# Fitting a nanobody to a DUF3224 protein

The surface this nanobody covers is a spread of beta strands and adjoining loops, with an aromatic patch bordered by polar and charged side chains. It belongs to the target, a DUF3224 domain-containing protein from Streptomycetaceae. Every structure and binding effect described here is computed, not measured.

Target sequence: MNRHVTGTFTFASWEENTSAEAEGGAKLGRASVANTFTGAVEAAGAVEYALVYTSPTEGVFCGYEHLTGSVEGRAGAFVIEHRGRFSGDTVHCALTVVPGSGSGELAGITGGGSFIARQGEPTTTYALDYHLG

Starting nanobody: DVQLVESGGGVVQPGGSLRLSCVASGYDSSSFLFGWYRQAPGKEREKVAHIASMGMTNYADSAKGRFTISRDESKNTVYLQMNSLRPEDTAAYYCRAYDTDTGEYYWGQGTLVTVSS

Structure prediction before any mutation:
Amino acid sequence: MNRHVTGTFTFASWEENTSAEAEGGAKLGRASVANTFTGAVEAAGAVEYALVYTSPTEGVFCGYEHLTGSVEGRAGAFVIEHRGRFSGDTVHCALTVVPGSGSGELAGITGGGSFIARQGEPTTTYALDYHLG
Amino acid sequence: DVQLVESGGGVVQPGGSLRLSCVASGYDSSSFLFGWYRQAPGKEREKVAHIASMGMTNYADSAKGRFTISRDESKNTVYLQMNSLRPEDTAAYYCRAYDTDTGEYYWGQGTLVTVSS
Repeated sequence: MNRHVTGTFTFASWEENTSAEAEGGAKLGRASVANTFTGAVEAAGAVEYALVYTSPTEGVFCGYEHLTGSVEGRAGAFVIEHRGRFSGDTVHCALTVVPGSGSGELAGITGGGSFIARQGEPTTTYALDYHLG
Repeated sequence: DVQLVESGGGVVQPGGSLRLSCVASGYDSSSFLFGWYRQAPGKEREKVAHIASMGMTNYADSAKGRFTISRDESKNTVYLQMNSLRPEDTAAYYCRAYDTDTGEYYWGQGTLVTVSS
């Protein structure tokens, strides 16, 4: 079964610290973020990010988010990879379901998606294309 | 020393708009995460809006759809645009900065917003 679905998320908490920094160079950070997903995905998310700032408003990031809840009414958990960049007021992120991470009614979930977040928007819209066999 | 100075508060009628500003100074290489909080008389201070790293934003339910947080890095300024103001928005509004290098929080002195008919 292949599905294209959408929804929104927002963060509930965001803790971030600098891990390494060189004067005049890039800054490496890490963040622990709790998210709330609504829409086709109804779940609590916990993501761990590694971030590289090439300036205060420019950089790239990656991380893994563990989601617990449901996808279109199917209860379970799974992990998605985040890989993205931020520039000015906009974030672009590709999402990839980690194969083998699904449990419960989400066992065997695969897929991917994306989000674009803009400064000032109250929530972030995501799109997800997933497969359940 | 990091200093935050809020401005833009005042008296407005219900349905009106205000833009609060928070000018940050006294830092060079630190990354700050900014937020707006408010405290009405006799109530606890509550989050209104938060702008996290990468520019992600979050709003309290009472602010969604009416308030917008934004940042102008070139002016070291964070804004809160408040539209469709209601009497229950009457409060002192505070800017908060979190320094991701040190883990320390900084608060401004606040600016008063009064919404009265």

Numbering is sequential along each chain, with no antibody scheme. Each step edits the best design so far.

## Step 1

What follows from changing binder asparagine 58 to isoleucine and threonine 100 to tryptophan?

Predicted binding is greatly reduced. In CDR2, Asn58 hydrogen-bonds to the backbone of target Phe11, which isoleucine's side chain cannot do. In CDR3, Thr100 lies against target Glu16, where tryptophan may be too bulky. The variant cannot be placed reliably, so both explanations are conjecture.

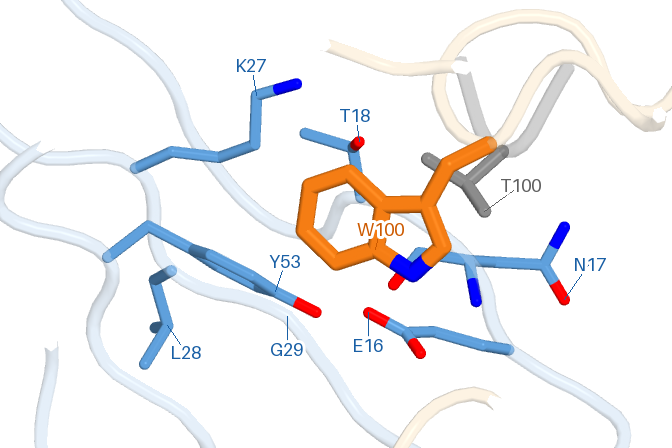
Threonine 100 to tryptophan is overlaid on the earlier pose, with the old side chain gray, the new orange, and target residues including Glu16 and Thr18 blue. Only one of the repeated predictions is pictured each time, with dashes for its possible hydrogen bonds; the description keeps to bonds found in a majority of the models.

## Step 2

How does the binder fare on changing serine 29 to leucine and tyrosine 59 to aspartate?

It ranks worse. Ser29 in CDR1 only grazes target Lys27, while Tyr59 in CDR2 rests on target Pro122 and hydrogen-bonds to the Gly120 backbone. Losing that ring may matter, but the new arrangement is uncertain.

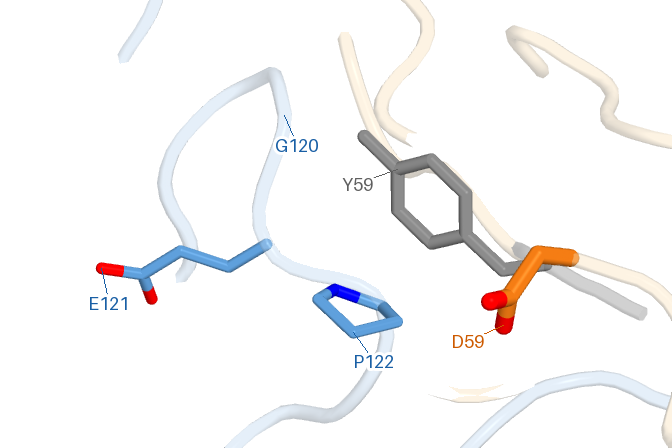
Tyrosine 59 to aspartate appears beside target Gly120, Glu121 and Pro122.

## Step 3

What about binder alanine 52 to phenylalanine with tyrosine 59 to threonine?

The pair is predicted to be strongly deleterious. Ala52 in CDR2 touches target Trp14, where a ring could crowd the fit, and threonine may fall short of target Pro122. No dependable pose emerges to test either idea.

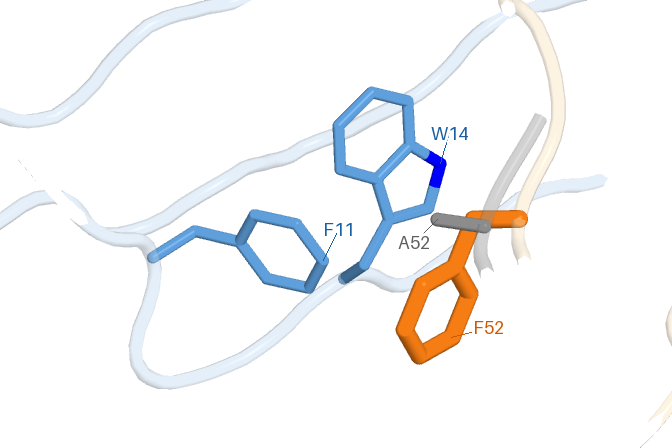
Alanine 52 to phenylalanine is shown with target Phe11 and Trp14.

## Step 4

What is the effect of binder alanine 52 to isoleucine and glycine 55 to leucine?

They are expected to reduce affinity sharply. Both enlarge small CDR2 residues, one against target Trp14 and the other just brushing target Gln119. The loop may need compactness or glycine's flexibility, though the variant's placement is unresolved.

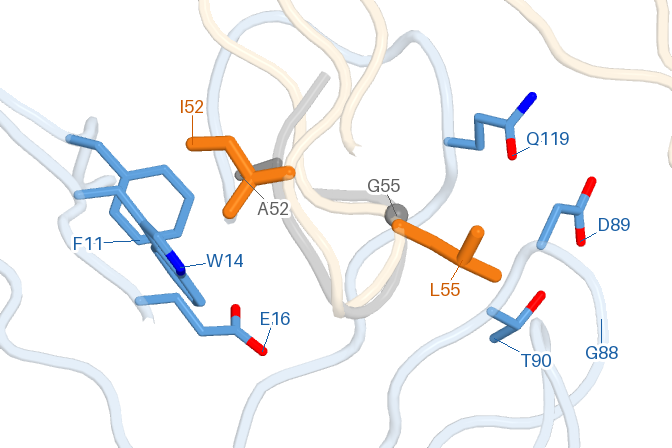
Glycine 55 to leucine and alanine 52 to isoleucine appear with target Phe11, Trp14 and Gln119.

## Step 5

How do binder serine 30 to tyrosine and threonine 100 to serine compare?

Predicted binding is improved, and both edits are carried forward. Ser30 in CDR1 has no lasting partner, whereas Tyr30 reaches target Lys27, Tyr53 and Pro56, plausibly burying more surface. Ser100 trades a backbone hydrogen bond with target Thr18 for a bond to the Glu16 backbone. Binder Thr57 and Tyr98 gain hydrogen bonds to target Thr10 and Glu15, respectively, although binder Ser31 and Tyr59 lose theirs.

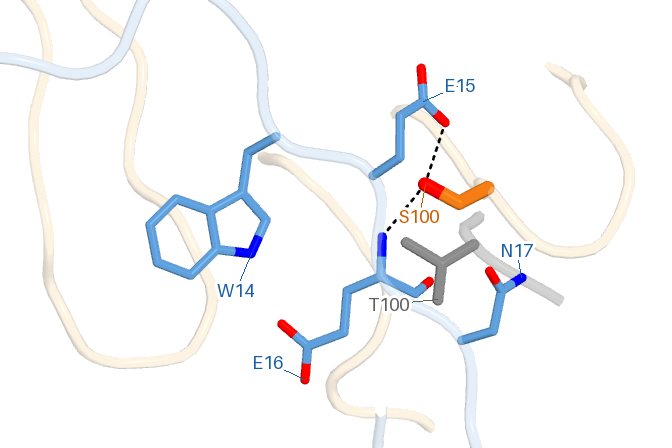
Threonine 100 to serine is overlaid on the new pose near target Glu15 and Glu16.

## Step 6

What comes of binder tyrosine 59 to phenylalanine and serine 100 to isoleucine?

The variant is far inferior by the score. Phe59 keeps the contact with target Pro122. Ile100, lacking a hydroxyl, gives up the bond to target Glu16 and pairs with the Thr18 backbone instead. The bonds to target Thr10 and Glu15 also vanish, suggesting a wider shift in fit.

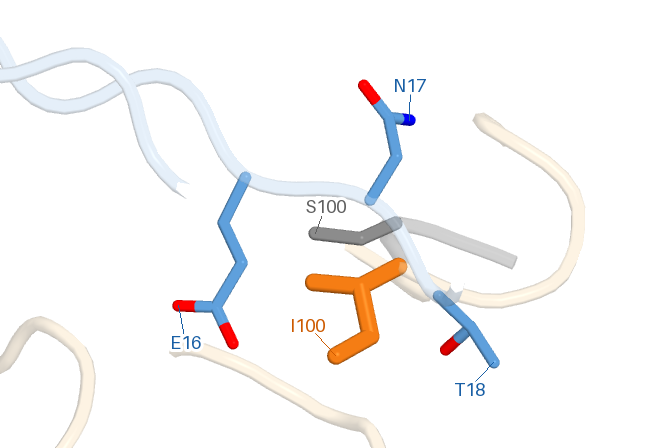
Serine 100 to isoleucine is overlaid on the new pose near target Glu16 and Thr18.

## Step 7

Where do tyrosine 30 to tryptophan and serine 100 to threonine leave the binder?

It ranks worse than the best design so far. Trp30 keeps target Tyr53 and Pro56 but exchanges Lys27 for Ser55. Thr100 hydrogen-bonds to target Thr18 and Lys27, while the bonds to target Thr10 and Glu15 again disappear. A branched side chain at position 100 may suit this strand less well than serine.

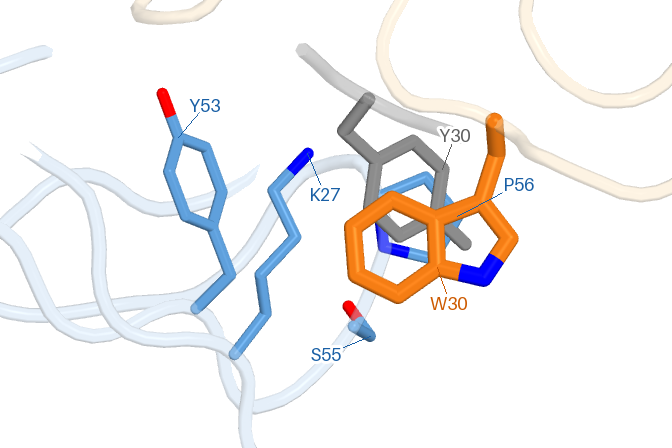
Tyrosine 30 to tryptophan is overlaid on the new pose near target Lys27, Tyr53 and Pro56.

## Step 8

What happens with binder leucine 33 to glutamine and serine 53 to glycine?

These edits are expected to enhance affinity, and both are kept. In CDR1, Leu33's contact with target Phe11 gives way to a hydrogen bond from Gln33 to the target's Trp14 backbone. In CDR2, Gly53 surrenders hydrogen bonds to target Glu16 and Tyr53, but neighbouring Met54 now reaches target Tyr49 and Val91. Glycine may let the methionine settle deeper.

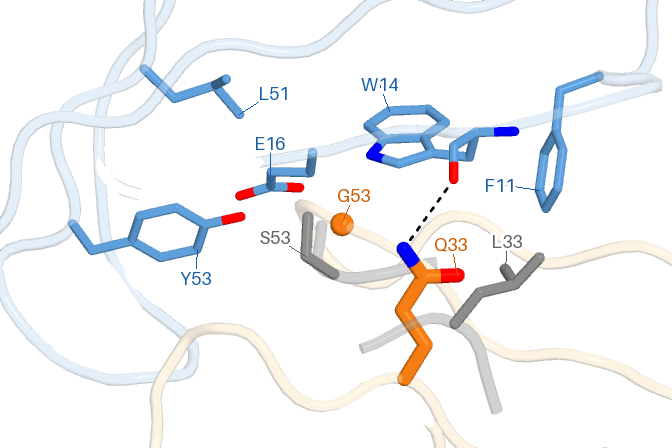
Serine 53 to glycine and leucine 33 to glutamine appear with target Phe11, Trp14, Glu16 and Tyr53.

## Step 9

How does the binder respond to tyrosine 30 to valine and alanine 52 to arginine?

Predicted binding is reduced. The shorter Val30 misses target Ser55, and binder Met54 loses target Val91. Arg52 touches target Phe11 and Trp14 as alanine does, but a charge may be costly to bury there.

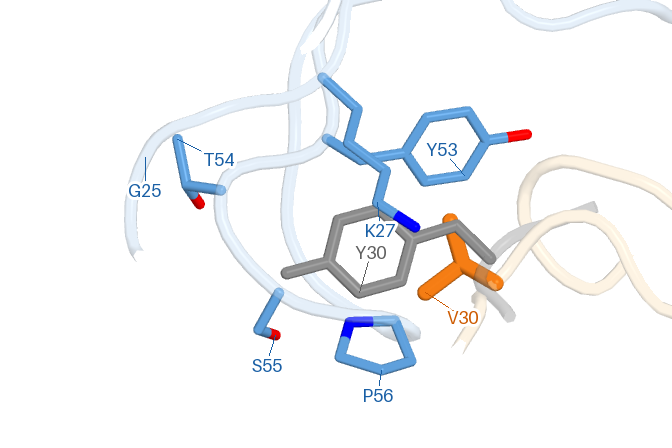
Tyrosine 30 to valine is shown with target Lys27, Tyr53, Ser55 and Pro56.

## Step 10

What do binder tyrosine 30 to leucine and methionine 54 to tyrosine bring?

The design ranks far worse. Leu30 loses target Tyr53. Tyr54 retains methionine's partners, including target Trp14, Leu51, Phe61 and Phe86, and adds a hydrogen bond to target Tyr49, while binder Met56 loses target Val91. These contacts hardly explain so large a drop; perhaps a rigid ring strains the pocket.

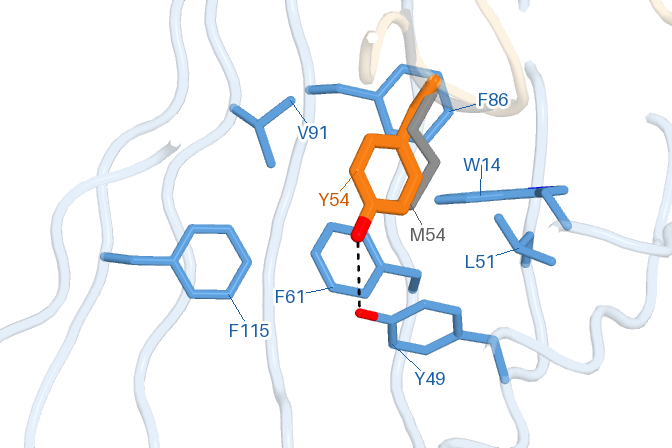
Methionine 54 to tyrosine appears among target Trp14, Tyr49, Phe61 and Phe86.

## Step 11

And binder histidine 50 to tryptophan with methionine 54 to valine?

A large reduction in affinity is expected. Trp50 in CDR2 meets target Phe11 as histidine does. Val54 picks up target Tyr53 but loses Tyr49, Phe61 and Val91, and probably underfills the pocket. CDR3 also sheds hydrogen bonds along target Glu16 to Thr18, though binder Asp101 gains a salt bridge with target Lys27.

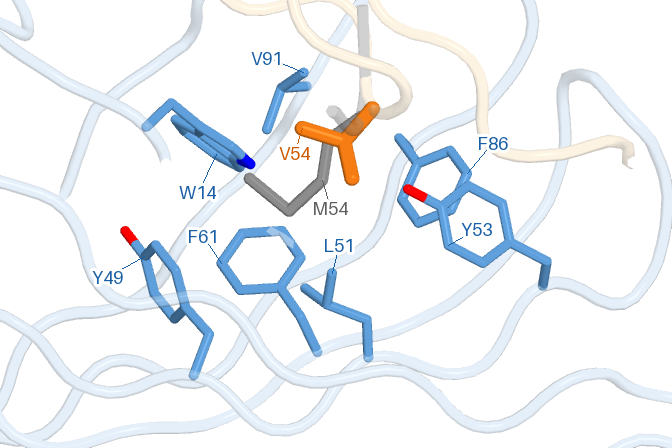
Methionine 54 to valine appears among target Trp14, Leu51, Phe61 and Phe86.

## Step 12

What results from binder glycine 55 to serine and aspartate 101 to tyrosine?

Together they are predicted to be highly deleterious. Asp101 in CDR3 hydrogen-bonds to both backbone and side chain of target Thr18, a geometry tyrosine is unlikely to copy. Replacing Gly55 may also disturb CDR2. The modelled complex is too uncertain to say.

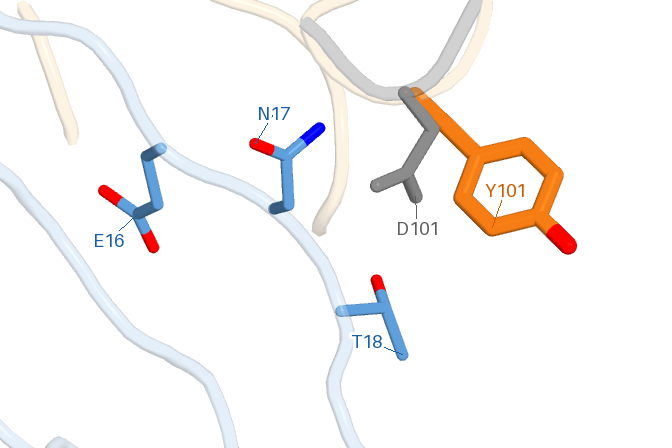
Aspartate 101 to tyrosine is overlaid on the earlier pose near target Glu16, Asn17 and Thr18.

## Step 13

How do binder alanine 52 to phenylalanine and aspartate 101 to histidine perform?

They are inferior by the score. Phe52 finds room against target Phe11 and Trp14, but binder His50 loses target Phe11 and binder Met56 loses target Phe9, hinting at displacement. His101 forfeits the hydrogen bonds to target Thr18. New polar contacts elsewhere apparently do not compensate.

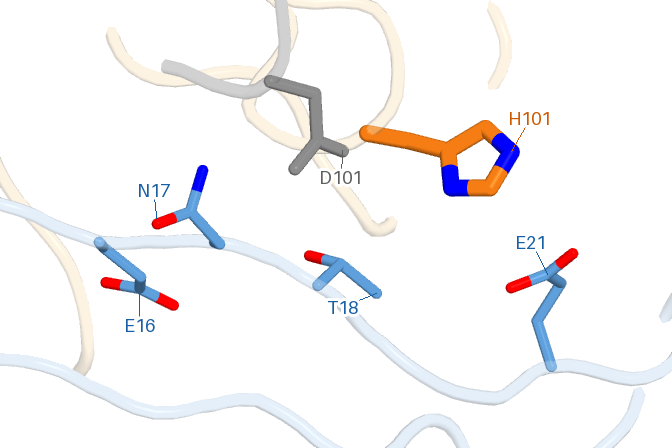
Aspartate 101 to histidine is shown with target Asn17, Thr18 and Glu21.

## Step 14

What changes with binder alanine 52 to threonine and threonine 57 to phenylalanine?

The pair is predicted to be beneficial and joins the best design so far. Thr52 stays against target Phe11 and Trp14. Where binder Thr57 in CDR2 touches only target Gln119, Phe57 also spreads across Ala117, Arg118, Glu121 and Thr123. This broader coverage may outweigh binder Met54's loss of target Tyr49 and Val91, though neither edit is tested alone.

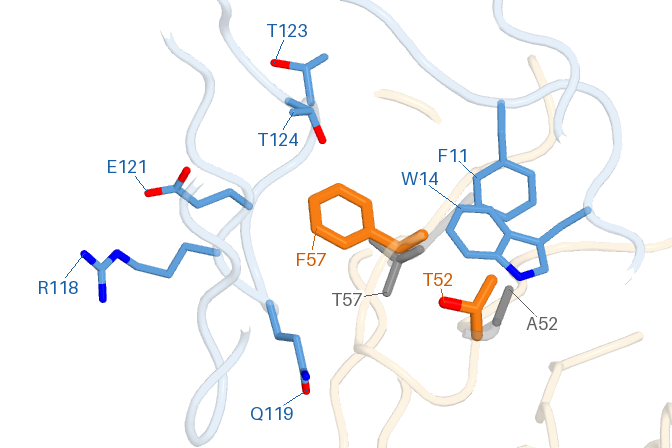
Threonine 57 to phenylalanine and alanine 52 to threonine appear with target Phe11, Trp14, Arg118 and Gln119.

## Step 15

What about binder threonine 52 to methionine and phenylalanine 57 to tyrosine?

Predicted binding is much reduced. Methionine could crowd target Phe11 and Trp14, and tyrosine's hydroxyl may lack room near target Ala117 to Thr123. With no trustworthy structure for the variant, the cause stays open.

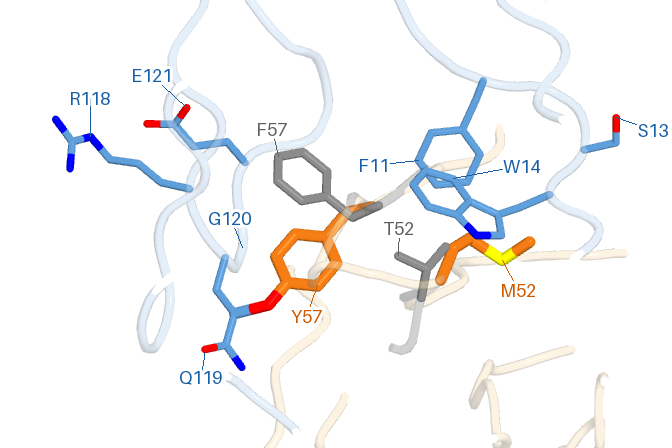
Phenylalanine 57 to tyrosine and threonine 52 to methionine appear with target Phe11, Trp14 and Gln119.

## Step 16

How does the binder rank after tyrosine 30 to serine and phenylalanine 57 to threonine?

It ranks worse. Ser30 merely skims target Lys27 and Pro56, and binder Thr57 replaces the ring's broad contact with a backbone hydrogen bond to target Thr10. Since binder Thr52 and Ser100 remain, the two rings, taken together, appear to contribute in themselves.

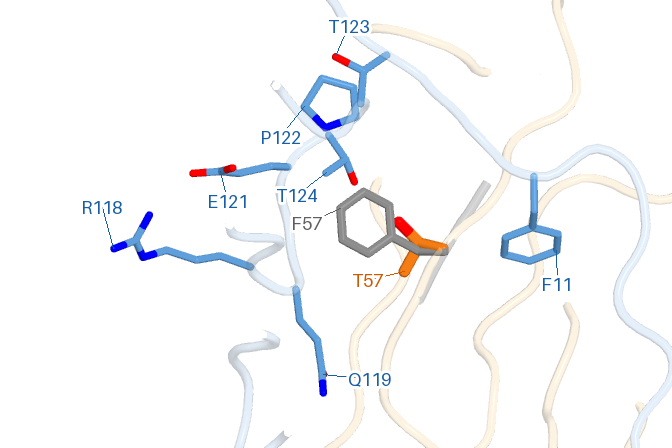
Phenylalanine 57 to threonine is shown with target Arg118, Gln119, Glu121 and Thr123.

## What the target wants

The overall best design comes from step 14 and ranks far better than the start. Its edits give it Tyr30, Gln33, Thr52, Gly53, Phe57 and Ser100, and its interface is predicted with confidence.

Final nanobody: DVQLVESGGGVVQPGGSLRLSCVASGYDSYSFQFGWYRQAPGKEREKVAHITGMGMFNYADSAKGRFTISRDESKNTVYLQMNSLRPEDTAAYYCRAYDSDTGEYYWGQGTLVTVSS

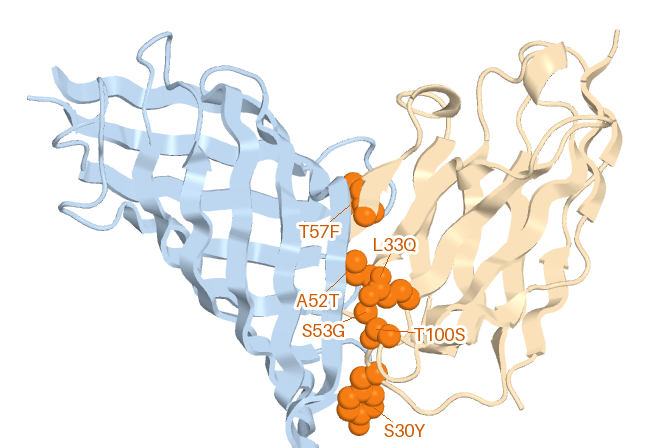
The final complex shows the target in pale blue and the binder in pale orange, with side chains that differ from the start as orange spheres.

The predictions favor a hydrophobic CDR2 at the centre. Flexible Met54 fits among target Trp14, Leu51, Phe61 and Phe86, while binder Met56, never edited, covers target Phe9, Phe11 and Val91. On the flanks they favor aromatic rings: binder Tyr30 against target Lys27, Tyr53 and Pro56, and binder Phe57 along target Ala117 to Thr123.

At the polar edges, they favor hydrogen bonds to the target's backbone, from binder Asn58 to Phe11, Tyr59 to Glu121, Ser100 to Glu16 and Asp101 to Thr18. Compact residues are preferred at binder positions 52, 53 and 55, with Gly53 tested only alongside Gln33.

The predictions disfavor binders with tyrosine or valine at 54, anything larger than threonine at 52 or serine at 100, or replacements for Gly55, Asn58, Tyr59 or Asp101. Because the edits all come in pairs, each single-position preference remains an inference.